# Reading a minibinder interface on a histidine triad protein

A proline sits midway along a loop of the histidine triad nucleotide-binding protein from a Clostridiaceae bacterium, its ring offering a small nonpolar surface to a partner. Here we follow a 70-residue minibinder against that site, one substitution at a time. Every structure and outcome below comes from a computer model, and none was measured in a lab.

Target sequence: MKTKEDCIFCKISSGDIPSKFVWSNEDVIAFHDMNPQAPVHVLLVPRHHSDNILDLAAEEEGRQVFSQLLAAVPRVADALGVSESGFRLIINTGKGGGQSVMHLHIHLVAGEGLSESIV

Starting binder: SPRASREDFLAYVLELADLFRRNGLPVRGEPEDAVPESDGVTFEEAAAVLALFGFDEDSARRNFEAVLRR

Predicted starting complex, target first:
Amino acid sequence: MKTKEDCIFCKISSGDIPSKFVWSNEDVIAFHDMNPQAPVHVLLVPRHHSDNILDLAAEEEGRQVFSQLLAAVPRVADALGVSESGFRLIINTGKGGGQSVMHLHIHLVAGEGLSESIV
Amino acid sequence: SPRASREDFLAYVLELADLFRRNGLPVRGEPEDAVPESDGVTFEEAAAVLALFGFDEDSARRNFEAVLRR
Repeated sequence: MKTKEDCIFCKISSGDIPSKFVWSNEDVIAFHDMNPQAPVHVLLVPRHHSDNILDLAAEEEGRQVFSQLLAAVPRVADALGVSESGFRLIINTGKGGGQSVMHLHIHLVAGEGLSESIV
Repeated sequence: SPRASREDFLAYVLELADLFRRNGLPVRGEPEDAVPESDGVTFEEAAAVLALFGFDEDSARRNFEAVLRR
């Protein structure tokens, strides 16, 4: 498992910075965004460190890691109670795409106020 | 109720602030300056400081307990 010393998400994953998880297993953690932008705003974060989706896609393990994220989605949605009401998944890539923490993560947003508009 | 050493809690807050800022995460105000000056930091005092990073009560308690183990 690849990790990075100066990465806050790696430290949350290891427990160096303790956080309450909505859901977790050996490969993925899910926790509430510290600055929520929607009534439900959770991050799905692979324990494996890659800076972004492009870096992950270039790694030999990349498809396996992303498959672990995919498998986590229904578990996290069930834990949050949004499987039937619906949610949006967003992956921001790079500064121009709004990524601030350089550790690949998926935003799960849900609740009142979400519209058809993507932005 | 357990109390954390001021020195240990301040060191933790400085570490968190540096980490948040290096990762582009917002930190409200200057949490270093919000740390109580007297020794024996209570959970309530620590939670108020940790809220500046966006920690909720559950996460603040886990972090406070981690400081106590130092």

The proline is target P18. At the start, the binder's third helix lies against it and nearby K20, while the first helix covers target I8, K11 and I17. Binder loop residues L25 and F55 extend the interface, reaching target V101 and M34 respectively. Each variant is compared with the template, meaning the best design so far. Substitutions always refer to the binder.

## 1. R62Q

Q: What does glutamine do in place of arginine in the third helix?

A: R62Q comes out far ahead in the prediction and joins the template. The arginine only grazes target P18, S19 and K20, whereas glutamine settles against P18. A shorter, neutral side chain may fit the ring better, and it removes a positive charge near the target's lysine.

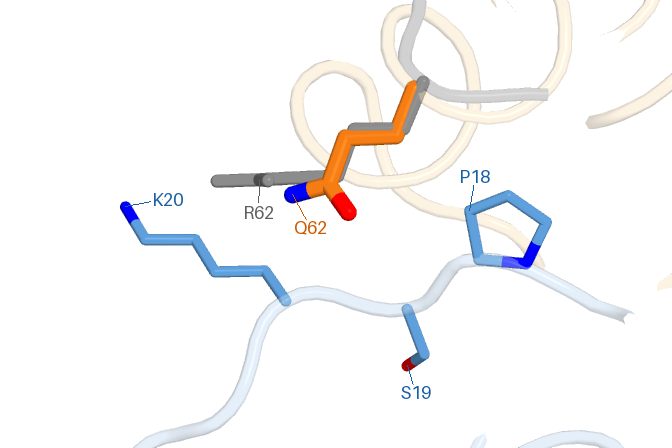
R62Q beside target P18, S19 and K20, with the old side chain in gray, the new one in orange and target residues in blue. These views use one predicted model apiece and draw its polar contacts as dashes; a bond that most other predictions lack is treated as absent in the text.

## 2. L16R

Q: How does arginine fare at position 16 in the first helix?

A: L16R is expected to hurt badly. The leucine rests against target I17, and with arginine the model cannot place the binder reliably. A charged group is probably a poor partner for that hydrophobic side chain.

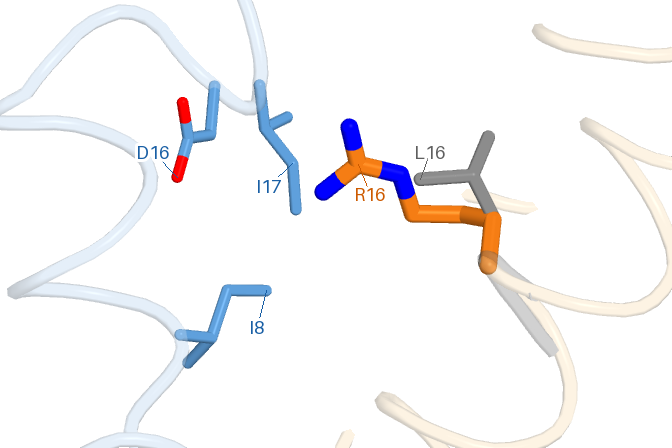
L16R overlaid on the template's pose, with target I8, D16 and I17.

## 3. S59A

Q: What happens when a third-helix serine loses its hydroxyl?

A: S59A falls far behind in the prediction. Serine hydrogen-bonds to the backbone of target K20, while alanine makes no lasting contact. Binder Q62 picks up a bond to that backbone, and F55 loses target I17. The hydroxyl may matter, but these shifts do not establish why the drop is so large.

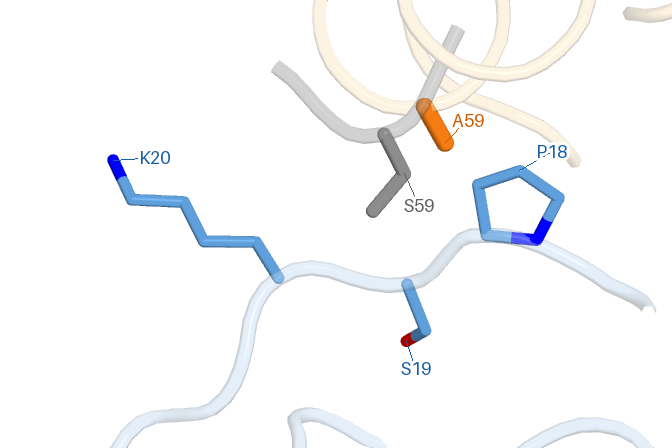
S59A with target P18, S19 and K20.

## 4. S59R

Q: And with arginine at the same position?

A: The prediction puts S59R behind. Arginine gives up the K20 backbone bond, instead hydrogen-bonding to target S19 and the H32 backbone and leaning on M34. Binder Q62 bonds to the K20 backbone, but D58 loses its packing and salt bridge with K20, and F55 leaves target I17. The long side chain seems to win its contacts at its neighbors' expense.

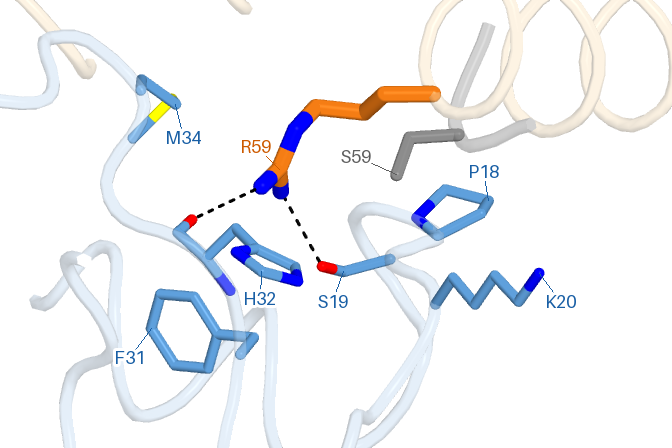
S59R among target P18, S19, K20, F31, H32 and M34.

## 5. D58E

Q: Does the length of the acidic side chain at position 58 matter?

A: D58E makes no real difference in the prediction, so aspartate stays. Both acids lie against target K20 and form a salt bridge with it. The flexible lysine can presumably accommodate either length.

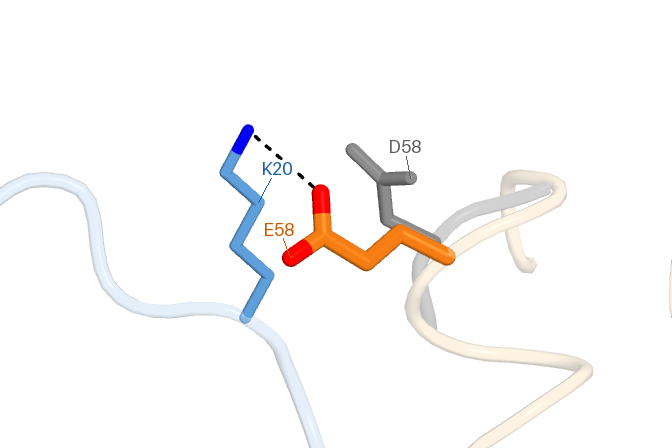
D58E next to target K20.

## 6. G24Y

Q: What about tyrosine in the loop after the first helix?

A: A large setback is predicted for G24Y. The glycine just brushes target S100, and the variant has no dependable docked position. Glycine allows backbone angles that other residues resist, so tyrosine may strain the turn or simply lack room.

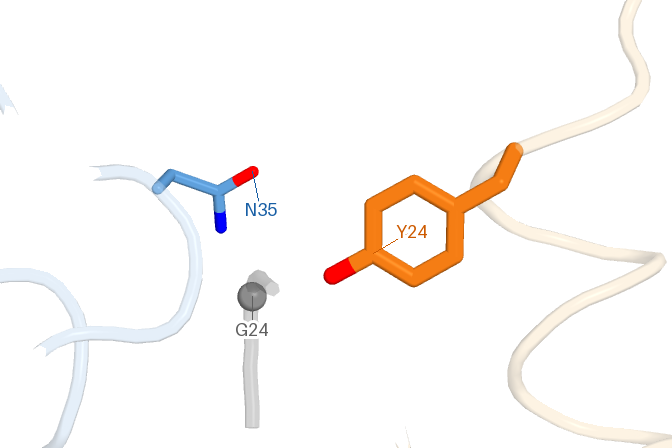
G24Y superimposed on the template's pose, near target N35.

## 7. N23K

Q: How does lysine compare with asparagine near the end of the first helix?

A: N23K comes out far behind in the prediction. In the template, asparagine hydrogen-bonds to the backbone of target D6 and I8 and packs against I8. With lysine, the binder's placement becomes uncertain. A compact amide can both donate and accept hydrogen bonds, which likely suits this stretch of backbone.

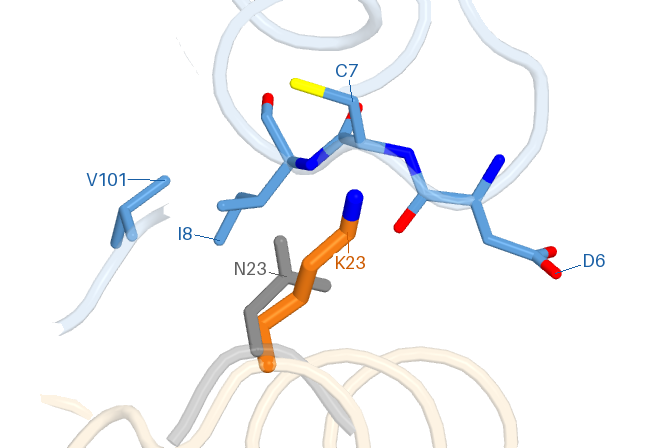
N23K laid over the template's pose, with target D6, C7, I8 and V101.

## 8. L50M

Q: What does methionine do in the second helix?

A: L50M is level with the template in the prediction and is not kept. Neither residue holds a contact with the target, and one hydrophobic side chain apparently stands in for the other.

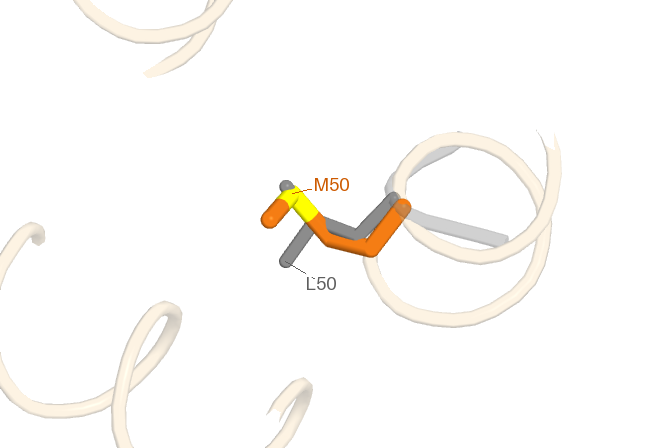
L50M, with no target residue close enough to show.

## 9. L19M

Q: What does the same exchange do in the first helix?

A: L19M is expected to hurt. Leucine touches target D6, I8, K11 and I17, and methionine keeps all but I17. The branched leucine may be better shaped to bridge the two isoleucines.

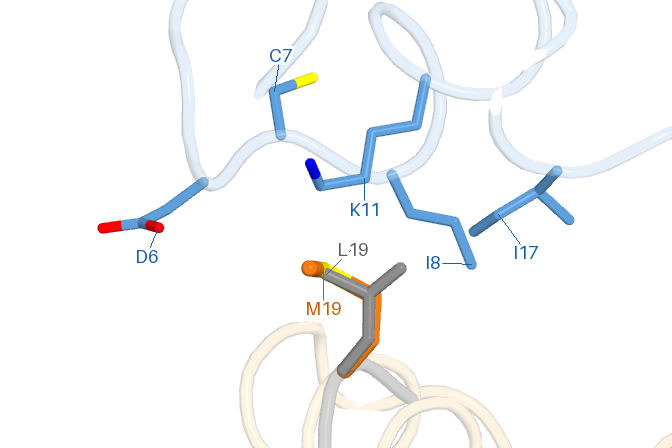
L19M with target D6, C7, I8, K11 and I17.

## 10. A17E

Q: What follows from putting glutamate at binder position 17?

A: A17E comes out ahead in the prediction, so the template now carries R62Q+A17E. Neither alanine nor glutamate keeps in contact with the target, leaving the gain unexplained by the interface. An effect on the first helix or on overall charge is possible.

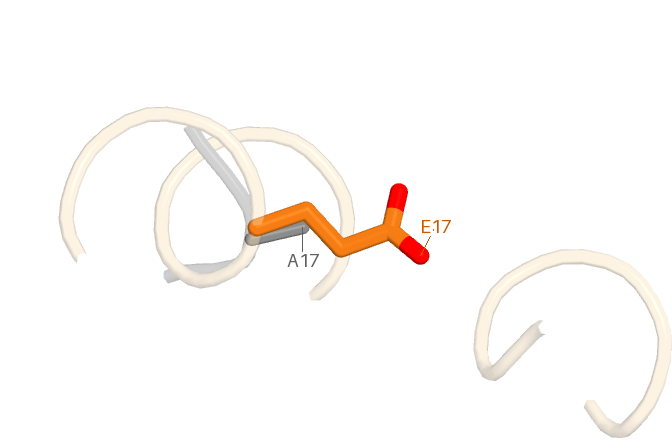
A17E, with no target residue near enough to draw.

## 11. S59R

Q: How does arginine at 59 behave on the updated template?

A: S59R is again expected to hurt. It trades serine's K20 backbone bond for the same contacts with target S19, H32 and M34. Binder Q62 shifts from P18 to K20, and A66 meets P18. Binder F55 again loses target I17, and D58 stops packing on K20, which suggests that arginine unsettles its surroundings.

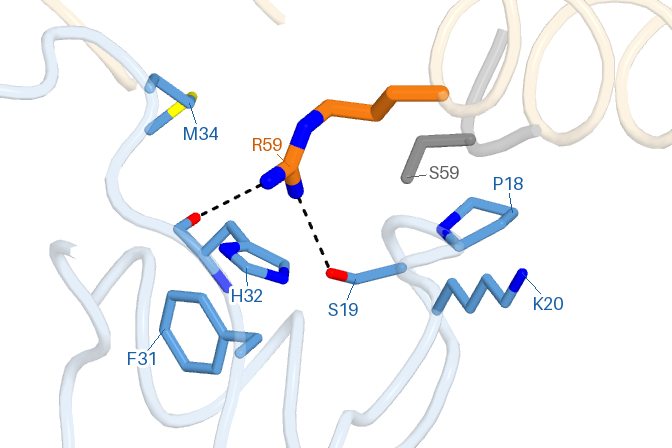
S59R on the updated template, with target P18, S19, K20, F31, H32 and M34.

## 12. Q62Y

Q: What does an aromatic ring do at position 62?

A: Q62Y leaves the prediction about where it was, and glutamine stays. Tyrosine spreads beyond target P18 to S19 and K20, while binder N63 loses its packing on P18. The gain and loss may cancel.

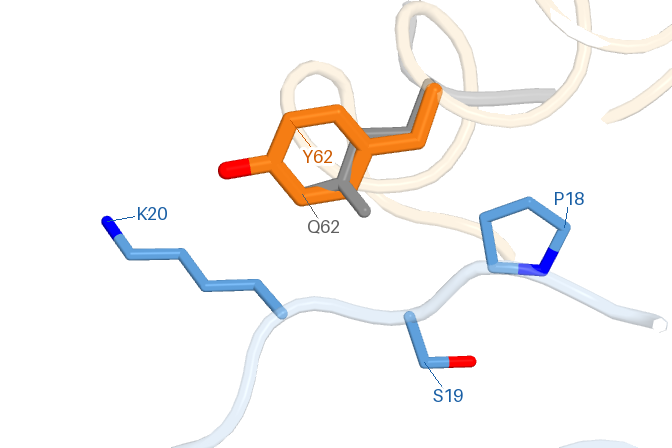
Q62Y beside target P18, S19 and K20.

## 13. N63M

Q: How does methionine fare one position along?

A: The prediction is essentially unchanged for N63M, which is not adopted. Methionine still packs on target P18 but lacks asparagine's bond to its backbone. Binder S59 swaps its K20 bond for packing on P18, and binder R28 loses a hydrogen bond to target N35. Nonpolar contact may compensate for the missing bonds.

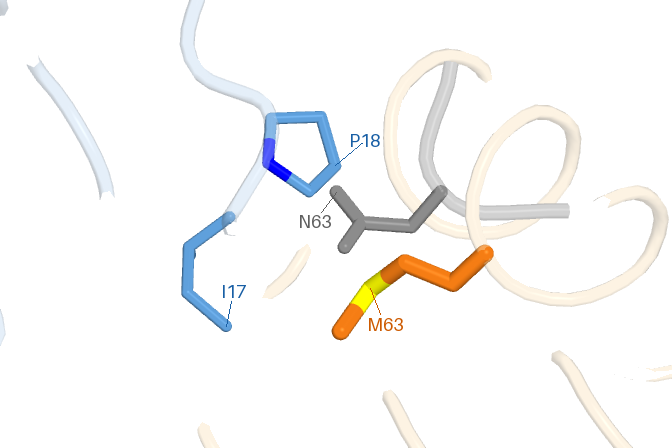
N63M with target I17 and P18.

## 14. S59T

Q: What about threonine at position 59?

A: S59T draws even in the prediction, so serine remains. Threonine only skims target P18, S19 and K20, without the backbone bond, and binder F55 loses target I17. Alanine suffers the same losses and fares much worse, so they cannot be the whole explanation. A small hydroxyl-bearing residue seems to suit this spot for reasons the contacts do not show.

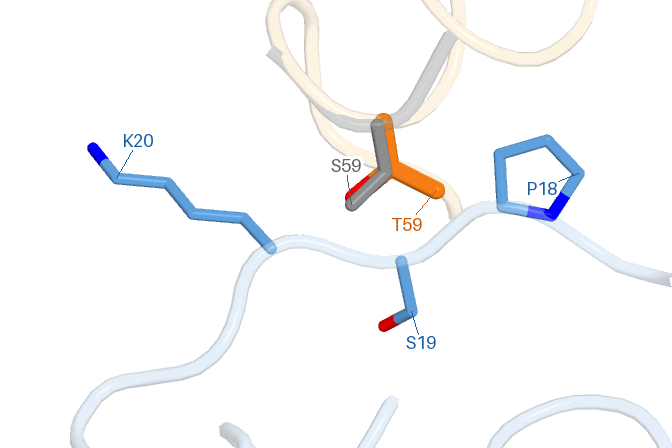
S59T near target P18, S19 and K20.

## 15. N23F

Q: What happens with phenylalanine at position 23?

A: N23F is expected to hurt severely. Asparagine's bonds to the target D6 and I8 backbone are impossible for phenylalanine, and the model finds no convincing arrangement. Together with the lysine result, this points to a need for the amide's size and bonding pattern.

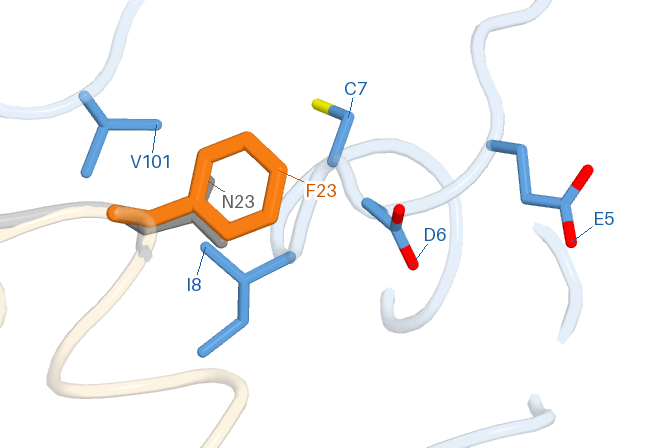
N23F overlaid on the template's pose, with target E5, D6, C7, I8 and V101.

## 16. F53Y

Q: What does an added hydroxyl do on this second-helix ring?

A: F53Y lands far behind in the prediction. Both rings barely reach target M34, and binder R28 loses its bond to target N35. That bond also disappears with N63M at no evident cost, so the contacts do not explain the drop. The hydroxyl might disturb the binder's own packing.

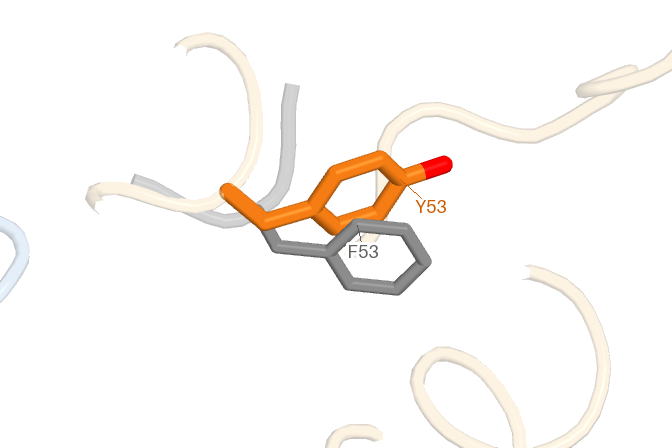
F53Y, with no target residue within drawing range.

## 17. Y12E

Q: How does glutamate compare with tyrosine at position 12 in the first helix?

A: The prediction places Y12E far behind. Tyrosine lightly touches target D16, I17 and P18, while glutamate holds no contact. The third helix changes too: binder S59 and N63 lose their backbone bonds, S59 moves against P18, and D58 stops packing on K20. The ring may brace this region, and an acid near target D16 may be repelled.

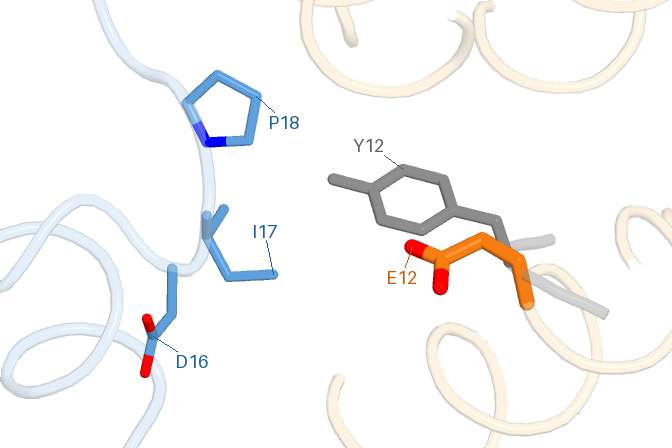
Y12E with target D16, I17 and P18.

## 18. Q62F

Q: What does phenylalanine do at position 62?

A: Q62F is predicted to neither help nor hurt, and it is not kept. Like tyrosine, it extends glutamine's P18 contact across target S19 and K20. Covering more of the loop is apparently not enough by itself.

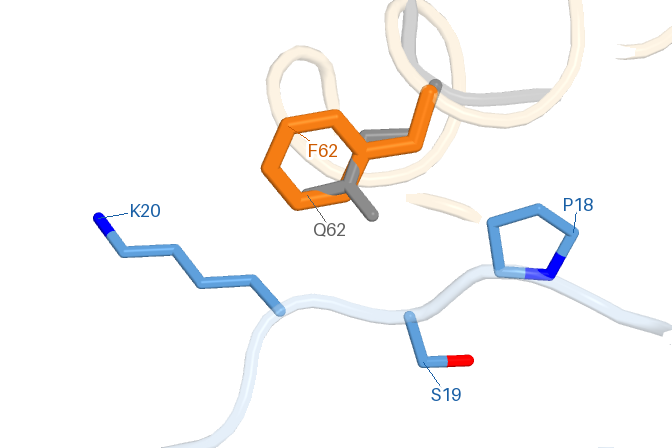
Q62F against target P18, S19 and K20.

## 19. Q62L

Q: How does leucine fare at position 62?

A: Q62L is expected to help and enters the template. Leucine keeps glutamine's contact with target P18 and adds S19. Since the aromatic rings bring no gain, a medium-sized, branched nonpolar side chain seems the best match among those tried.

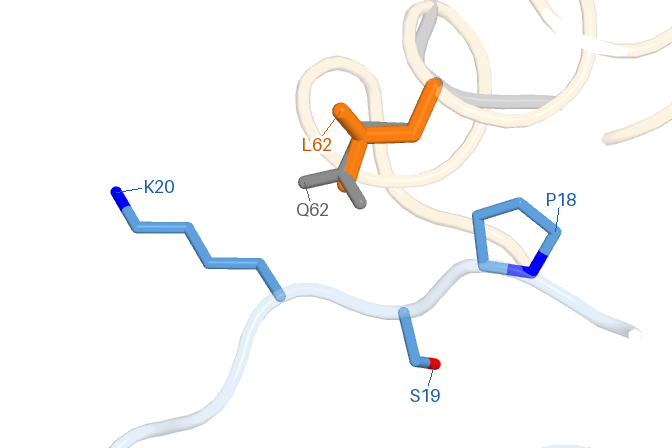
Q62L beside target P18, S19 and K20.

## The resulting design

The best design is A17E+R62L, with position 62 reached by way of glutamine. It comes out far ahead of the start in the prediction, and its interface is modelled with confidence.

Final binder: SPRASREDFLAYVLELEDLFRRNGLPVRGEPEDAVPESDGVTFEEAAAVLALFGFDEDSARLNFEAVLRR

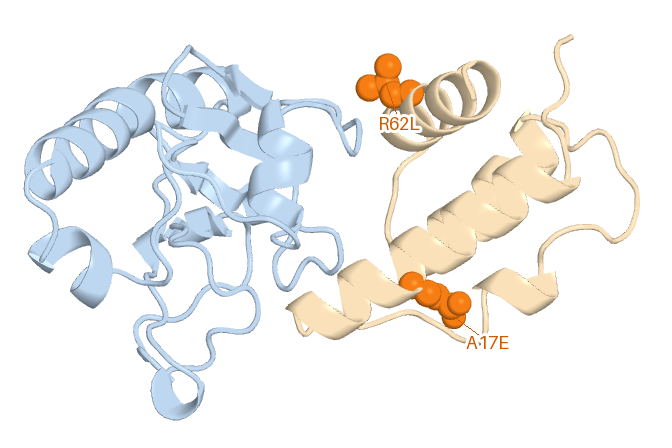
The final complex, with the target in pale blue, the binder in pale orange and the side chains changed by A17E+R62L as orange spheres.

## What this target wants

The predictions favor hydrophobic cover for target I8, I17, M34 and V101, supplied by binder L16, L19, F20, L25 and F55. Of these, only 16 and 19 are varied here, and leucine is preferred at both. Alongside them, binder N23 provides a compact amide for the target D6 and I8 backbone.

Along target P18 to K20, the predictions favor leucine at binder position 62, serine or threonine at 59, and either acid at 58 facing the lysine. Position 63 accepts asparagine or methionine against the proline. Away from the interface, glutamate is preferred to alanine at binder position 17.

They argue against arginine at binder positions 16, 59 and 62, alanine at 59, methionine at 19, and lysine or phenylalanine at 23. Binder Y12, G24 and F53 are also best kept: they hardly touch the target, yet the replacement tried at each carries a large predicted cost.